The starting design is a 72-residue minibinder directed at a putative Se/S carrier protein-like domain-containing protein from Clostridia.

Target sequence: MEKEFYVIAFESTHYAIMIEKKLKEKYNIQTIPTPREITASCGLSIKFEGEILEDIKNELIYQKSDMNLLNIYRIIRVGNKKEAEKINWR

Starting design: SEELKRRFLRDYPNIFRDLVRIYKETGNEKEVYGMAYFAVGVVARFEPDVREYVEEIANFLMREIKEEVRSQ

Structure prediction before any mutation:
Amino acid sequence: MEKEFYVIAFESTHYAIMIEKKLKEKYNIQTIPTPREITASCGLSIKFEGEILEDIKNELIYQKSDMNLLNIYRIIRVGNKKEAEKINWR
Amino acid sequence: SEELKRRFLRDYPNIFRDLVRIYKETGNEKEVYGMAYFAVGVVARFEPDVREYVEEIANFLMREIKEEVRSQ
Repeated sequence: MEKEFYVIAFESTHYAIMIEKKLKEKYNIQTIPTPREITASCGLSIKFEGEILEDIKNELIYQKSDMNLLNIYRIIRVGNKKEAEKINWR
Repeated sequence: SEELKRRFLRDYPNIFRDLVRIYKETGNEKEVYGMAYFAVGVVARFEPDVREYVEEIANFLMREIKEEVRSQ
């Protein structure tokens, strides 16, 4: 079982698809259903591993992404429980 | 499968709700269908029951989205 991973959660499906297209050109990402632990308007999220976290942050900044339309969360799985922590990505 | 369609709406209401909002704002059926198809395809990676019915569920979602907007 994965112990830790990161997701980008979105407030719009249109924005999720747009960001997914840009990120998959450069990075190893996976589009997933938004984890239940995250409150977001859009039901789709982008999963990635922590080794590219800083690269993802820098890419979102470079693209001038709207911080009101997306957030990054760390998801920690301990046994059958998941916990989500919002990450400052600016 | 009709049971799968109902389950999808029950389990992923935020997908449906967001696509209804987008269709209400844009009126662009082709674009919204593409988003529905994409979203169902994502779910299909994690739910084997959905995998063989992606197009059927996406078509169902588009019909429900159009009806929801029309009823508003």

Everything described here, structures and outcomes alike, comes from a prediction model and may not hold for real binding.

The binder docks mainly through its second and third helices. On helix 2, I15 rests against the target's loop residue G43, L19 lies against the target's helical T13, and D18 hydrogen-bonds to that threonine, including its backbone. On helix 3, M35, F38, A39, V42 and F46 cover a largely nonpolar target surface, running from T13, H14 and I17 across to the strand residues T31, I32, P33 and L44. The binder's R45 hydrogen-bonds to the backbone of target T31, and its loop residue Y12 meets target P33.

Each round mutates the incumbent, the best design so far, and is compared with it.

## Round 1: I15V and A39L

With I15V and A39L, the design is predicted to bind far worse, and no reliable pose emerges. Valine shortens the helix 2 side chain on target G43, while leucine adds bulk where a lone methyl group on helix 3 meets target L44. A gap, crowding or both could be responsible.

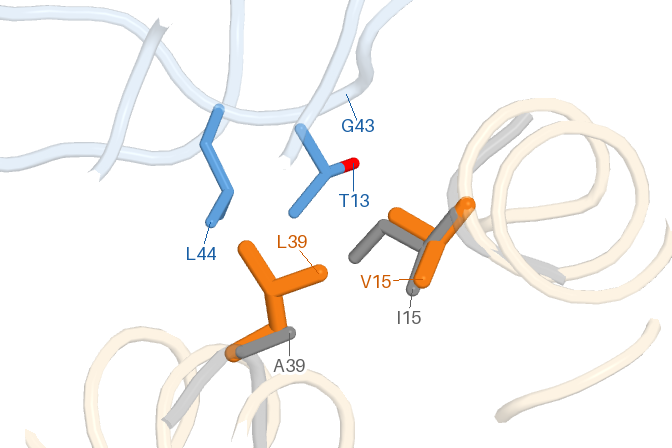
I15V and A39L, laid onto the earlier pose near target T13, G43 and L44, with old side chains gray, new ones orange and target residues blue. These views use one predicted model apiece and draw its polar contacts as dashes; only those that persist from model to model count as bonds in the text.

## Round 2: I15A and R17N

Combining I15A with R17N ranks far lower, and the model cannot place the binder with confidence. The binder's R17 only grazes target S41, so stripping back I15 is the likelier cause. Glycine has no side chain, and covering target G43 probably requires reach from the binder.

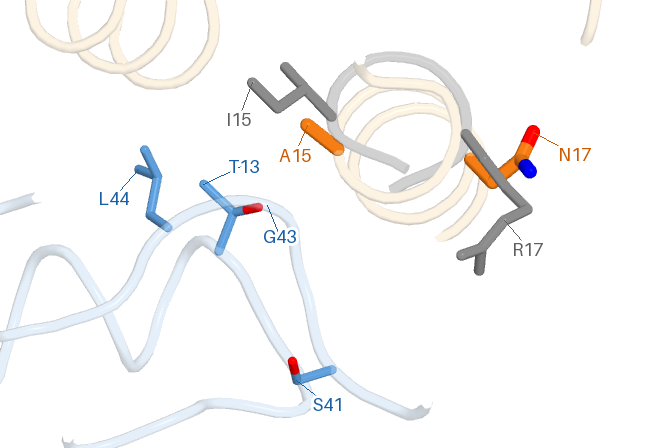
I15A and R17N beside target T13, S41, G43 and L44.

## Round 3: D11N and F38Y

D11N with F38Y is predicted to improve binding, and both are carried forward. Position 11, on helix 1, has no lasting target contact before or after. Y38 keeps the phenylalanine's packing against target I17 and L44 and adds hydrogen bonds to target E20 and T31. A hydroxyl plausibly suits this spot, where a nonpolar patch has polar neighbours, though F38Y is not tested alone.

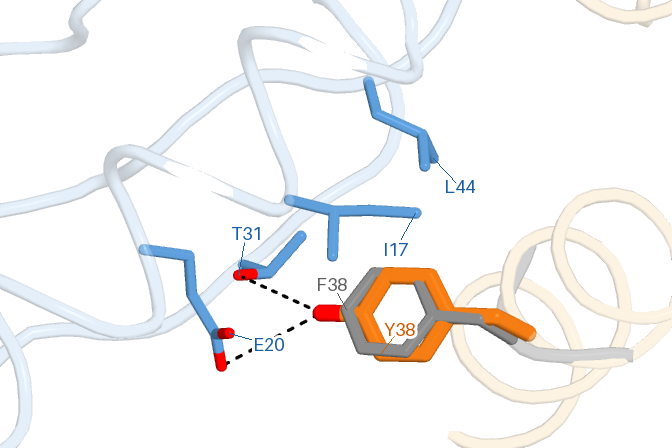
F38Y among target I17, E20, T31 and L44.

## Round 4: A39K and F46I

The pair A39K and F46I is predicted to impair binding. K39 still meets target L44, and now packs against target T13 and hydrogen-bonds to it and to the backbone of C42. However, binder D18 loses its bond to the T13 backbone, L19 leaves T13, and M35 leaves target I17. The smaller I46 keeps target P33, which binder V43 now also reaches, but gives up I32. The lysine's new contacts may come at its neighbours' expense.

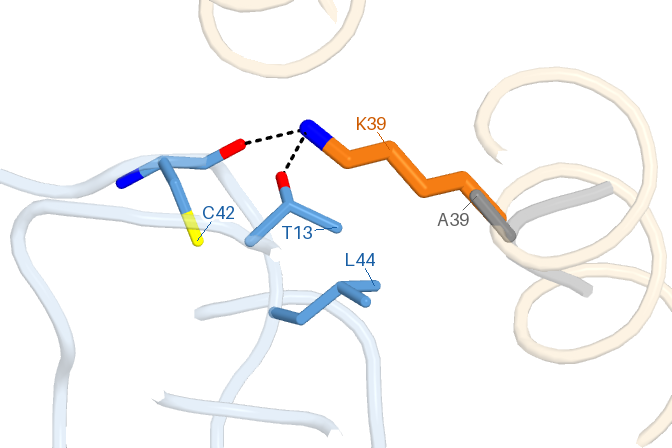
A39K with target T13, C42 and L44.

## Round 5: Y38R and F46H

Y38R and F46H together rank far lower, leaving no dependable pose. Both exchange a helix 3 aromatic for something more polar. Arginine could in principle pair with target E20, but is probably a poor cover for I17 and L44, and histidine offers target I32 and P33 less hydrophobic surface.

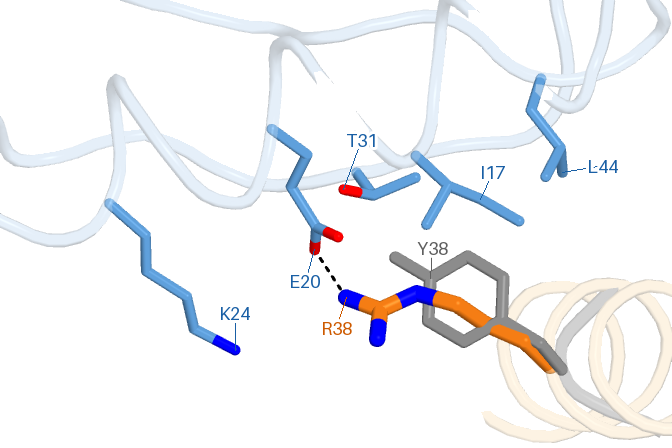
Y38R near target I17, E20, K24, T31 and L44.

## Round 6: I15Q and D18T

Introducing I15Q and D18T is predicted to impair binding severely, and the docking becomes uncertain. Glutamine puts a polar amide where isoleucine covers target G43. Threonine removes the carboxylate of D18, which hydrogen-bonds to target T13 and lies against S12 and C42. Either change could unsettle helix 2.

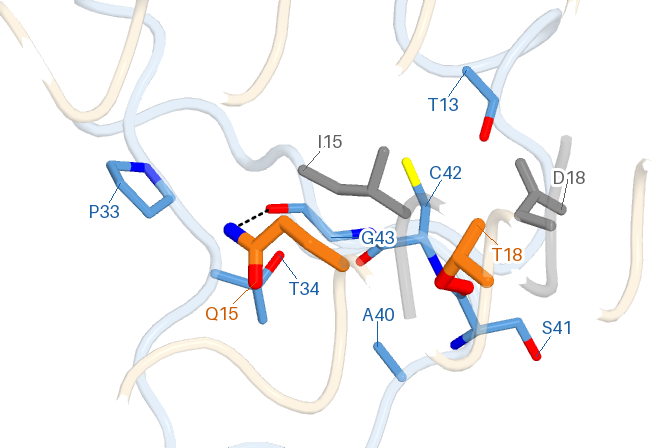
D18T and I15Q with target T13, P33, T34 and A40 to G43.

## Round 7: L19D and I22A

The variant carrying L19D and I22A is predicted to bind much worse and has no trustworthy pose. Aspartate places a charge where leucine packs against target T13, which is probably costly if that spot is buried. Alanine also removes the light contact that I22, a turn further along helix 2, makes with target S12, T13 and H14.

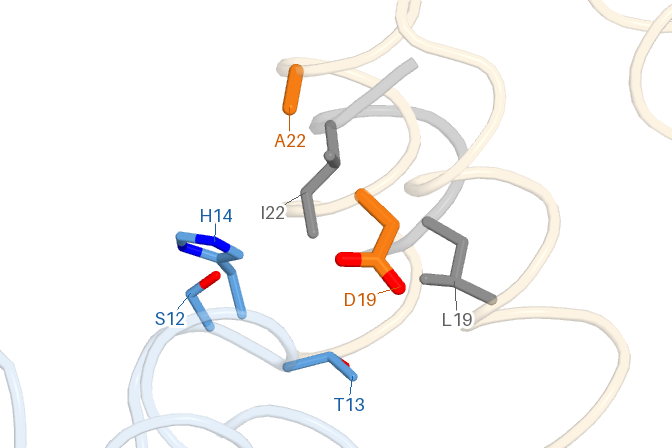
I22A and L19D, overlaid on the earlier pose beside target S12, T13 and H14.

## Round 8: I15M and L19A

I15M plus L19A ranks lower. The flexible methionine keeps target G43 and extends to L44, but A19 no longer holds target T13. Elsewhere, binder N14 gains a hydrogen bond to the backbone of target S41, while Y38 loses its bond to target T31. Those losses appear to outweigh the additions.

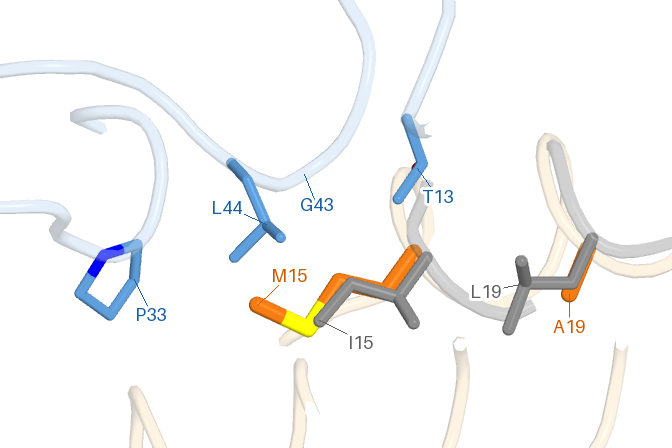
I15M and L19A near target T13, P33, G43 and L44.

## Round 9: D18P and I22M

With D18P and I22M, predicted binding is essentially unchanged, so the incumbent stays. Proline gives up the hydrogen bonds to target T13, while M22 settles against target H14. Binder N14 gains packing and a backbone hydrogen bond with target G43, as I15 leaves G43 and Y12 leaves target P33. The new contacts may compensate, so the D18 bonds seem replaceable in this setting.

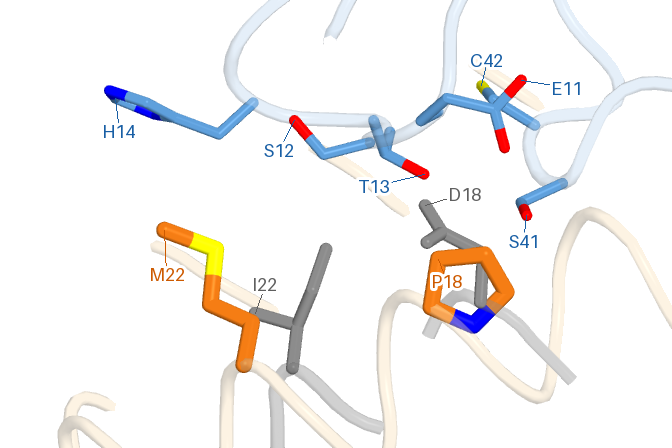
D18P and I22M with target E11 to H14, S41 and C42.

## Round 10: K5E and R45N

K5E and R45N yield a design predicted to bind better, which becomes the incumbent. Position 5, on helix 1, has no persistent target contact either way, and N45 drops the arginine's hydrogen bond to the backbone of target T31. The contacts do not explain the gain. Both mutations make the binder more negative, but any role for charge is conjecture.

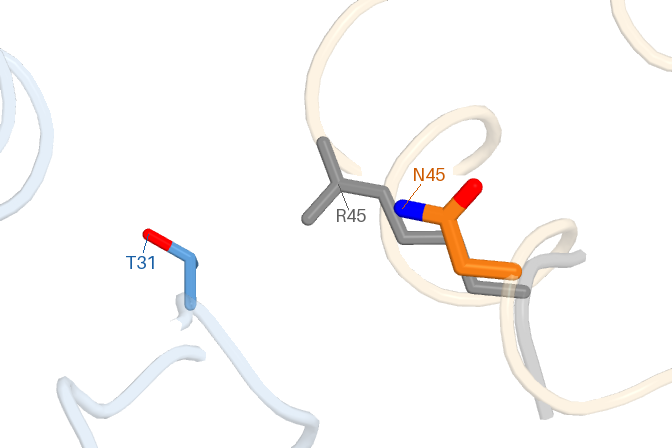
R45N beside target T31.

## Round 11: N11D and I15F

Restoring aspartate with N11D while adding I15F is predicted to impair binding. D11 loses a faint contact with target R36. F15 spans target G43 and L44, and binder Y38 regains a hydrogen bond to target E20 that the incumbent lacks, but binder A39 loses L44. The ring may be displacing helix 3 from that leucine.

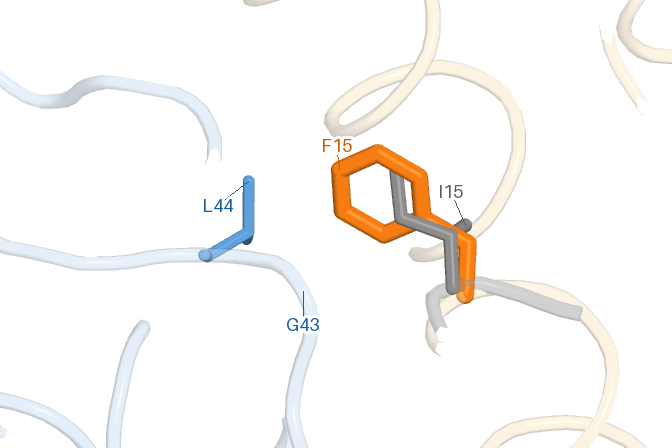
I15F against target G43 and L44.

## Round 12: Y12F and A39Y

The design with Y12F and A39Y ranks far lower, with no convincing placement on the target. Y12F removes only a hydroxyl from the ring on target P33, whereas A39Y puts a large ring where alanine meets target L44. Crowding at 39 is the more natural suspect, consistent with the leucine and lysine variants.

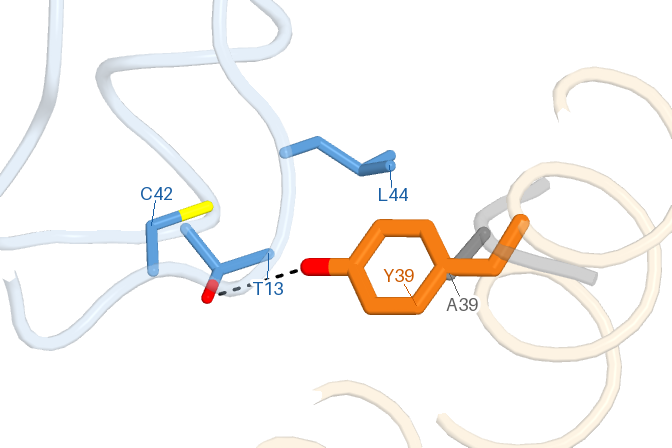
A39Y near target T13, C42 and L44.

## Round 13: L19I and I22R

L19I with I22R is predicted to bind far worse. Isoleucine, branched closer to the backbone than leucine, only skims target T13, and binder A39 loses target L44. Meanwhile R22 keeps the packing on target H14 and adds a hydrogen bond, binder R21 bonds to the backbone of target E11, and D18 packs against T13. Poorer central packing may outweigh these gains, though the contacts hardly explain so large a drop.

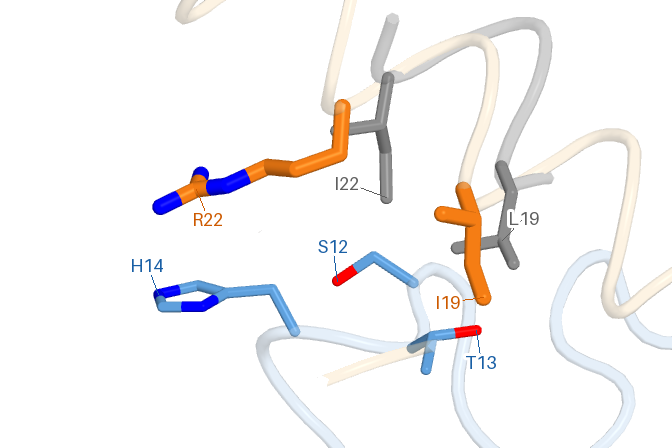
I22R and L19I beside target S12, T13 and H14.

## Round 14: N14D and G34F

Together, N14D and G34F rank higher and join the incumbent. D14, on helix 2, trades the asparagine's hydrogen bond to the backbone of target A40 for packing against C42 and G43. Binder I15 gains a backbone-to-backbone hydrogen bond with target C42, and D18 packs there too. F34 only brushes target I17, although replacing glycine may steady helix 3. A closer fit to the target loop is a plausible explanation, but neither mutation can be credited alone.

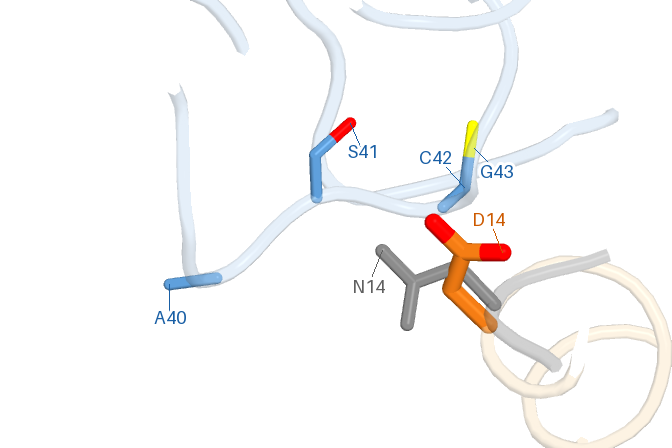
N14D along target A40, S41, C42 and G43.

## Round 15: I22N and V43A

With I22N and V43A, the design is predicted to bind worse. Binder I22 lightly touches target S12, T13 and H14, and binder V43 does the same at target P33. Neither replacement maintains contact, suggesting that even marginal nonpolar residues help, at the interface or within the binder's fold.

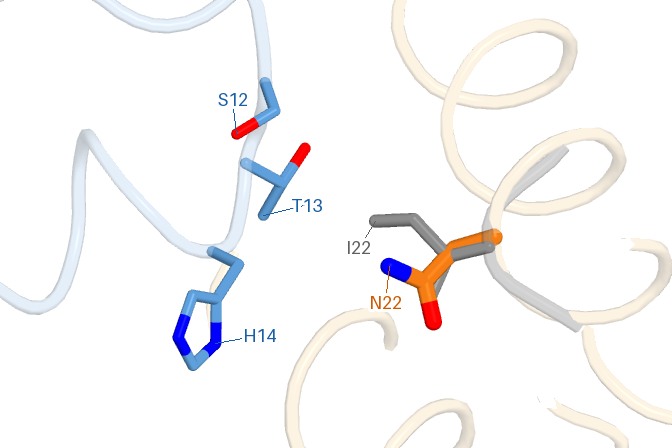
I22N near target S12, T13 and H14.

## Round 16: I15Y and Y38V

I15Y combined with Y38V is predicted to impair binding greatly, and no clear pose is found. Tyrosine may be too bulky beside target C42 and G43. Valine has neither the ring that covers target I17 and L44 nor the hydroxyl that bonds to T31.

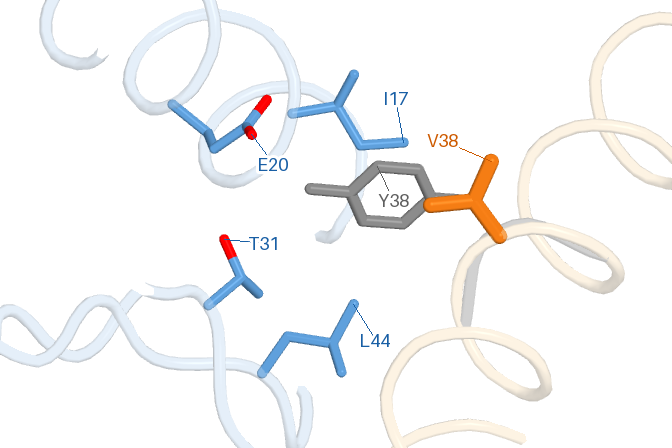
Y38V, placed on the earlier pose among target I17, E20, T31 and L44.

## The final design

The best design is the one from round 14, carrying K5E, D11N, N14D, G34F, F38Y and R45N. It is predicted to bind far better than the start, with a confidently modelled interface.

Final design: SEELERRFLRNYPDIFRDLVRIYKETGNEKEVYFMAYYAVGVVANFEPDVREYVEEIANFLMREIKEEVRSQ

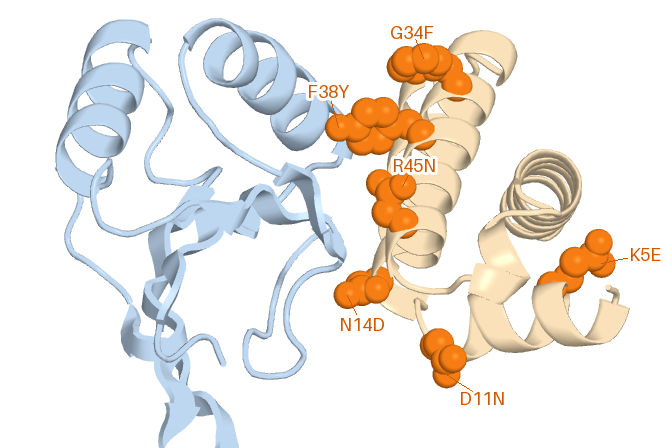
The whole final complex, with the target pale blue, the binder pale orange and side chains that differ from the start as orange spheres.

## What this target wants

The predictions favor close nonpolar packing bordered by well-placed polar groups, although paired mutations make each individual preference an inference.

On binder helix 3, they favor tyrosine at 38, covering target I17 and L44 and bonding to T31, with its bond to E20 less consistent. Alanine suits 39, beside target L44. M35 against the target helix, V42 on its strands, and the rings of F46 and Y12 at target P33 complete this surface.

On helix 2, they favor isoleucine at 15 over target G43 and leucine at 19 against target T13; every variant replacing either ranks lower. Aspartates at 14 and 18 fit along target C42, with D18 bonding to T13, though that bond seems negotiable. Nonpolar side chains appear useful at binder 22 and 43, while the hydrogen bond from R45 is dispensable.

The predictions argue against enlarging binder position 39, removing the aromatic rings at 38 and 46, and giving up packing at 15 or 19 in exchange for extra hydrogen bonds at the rim.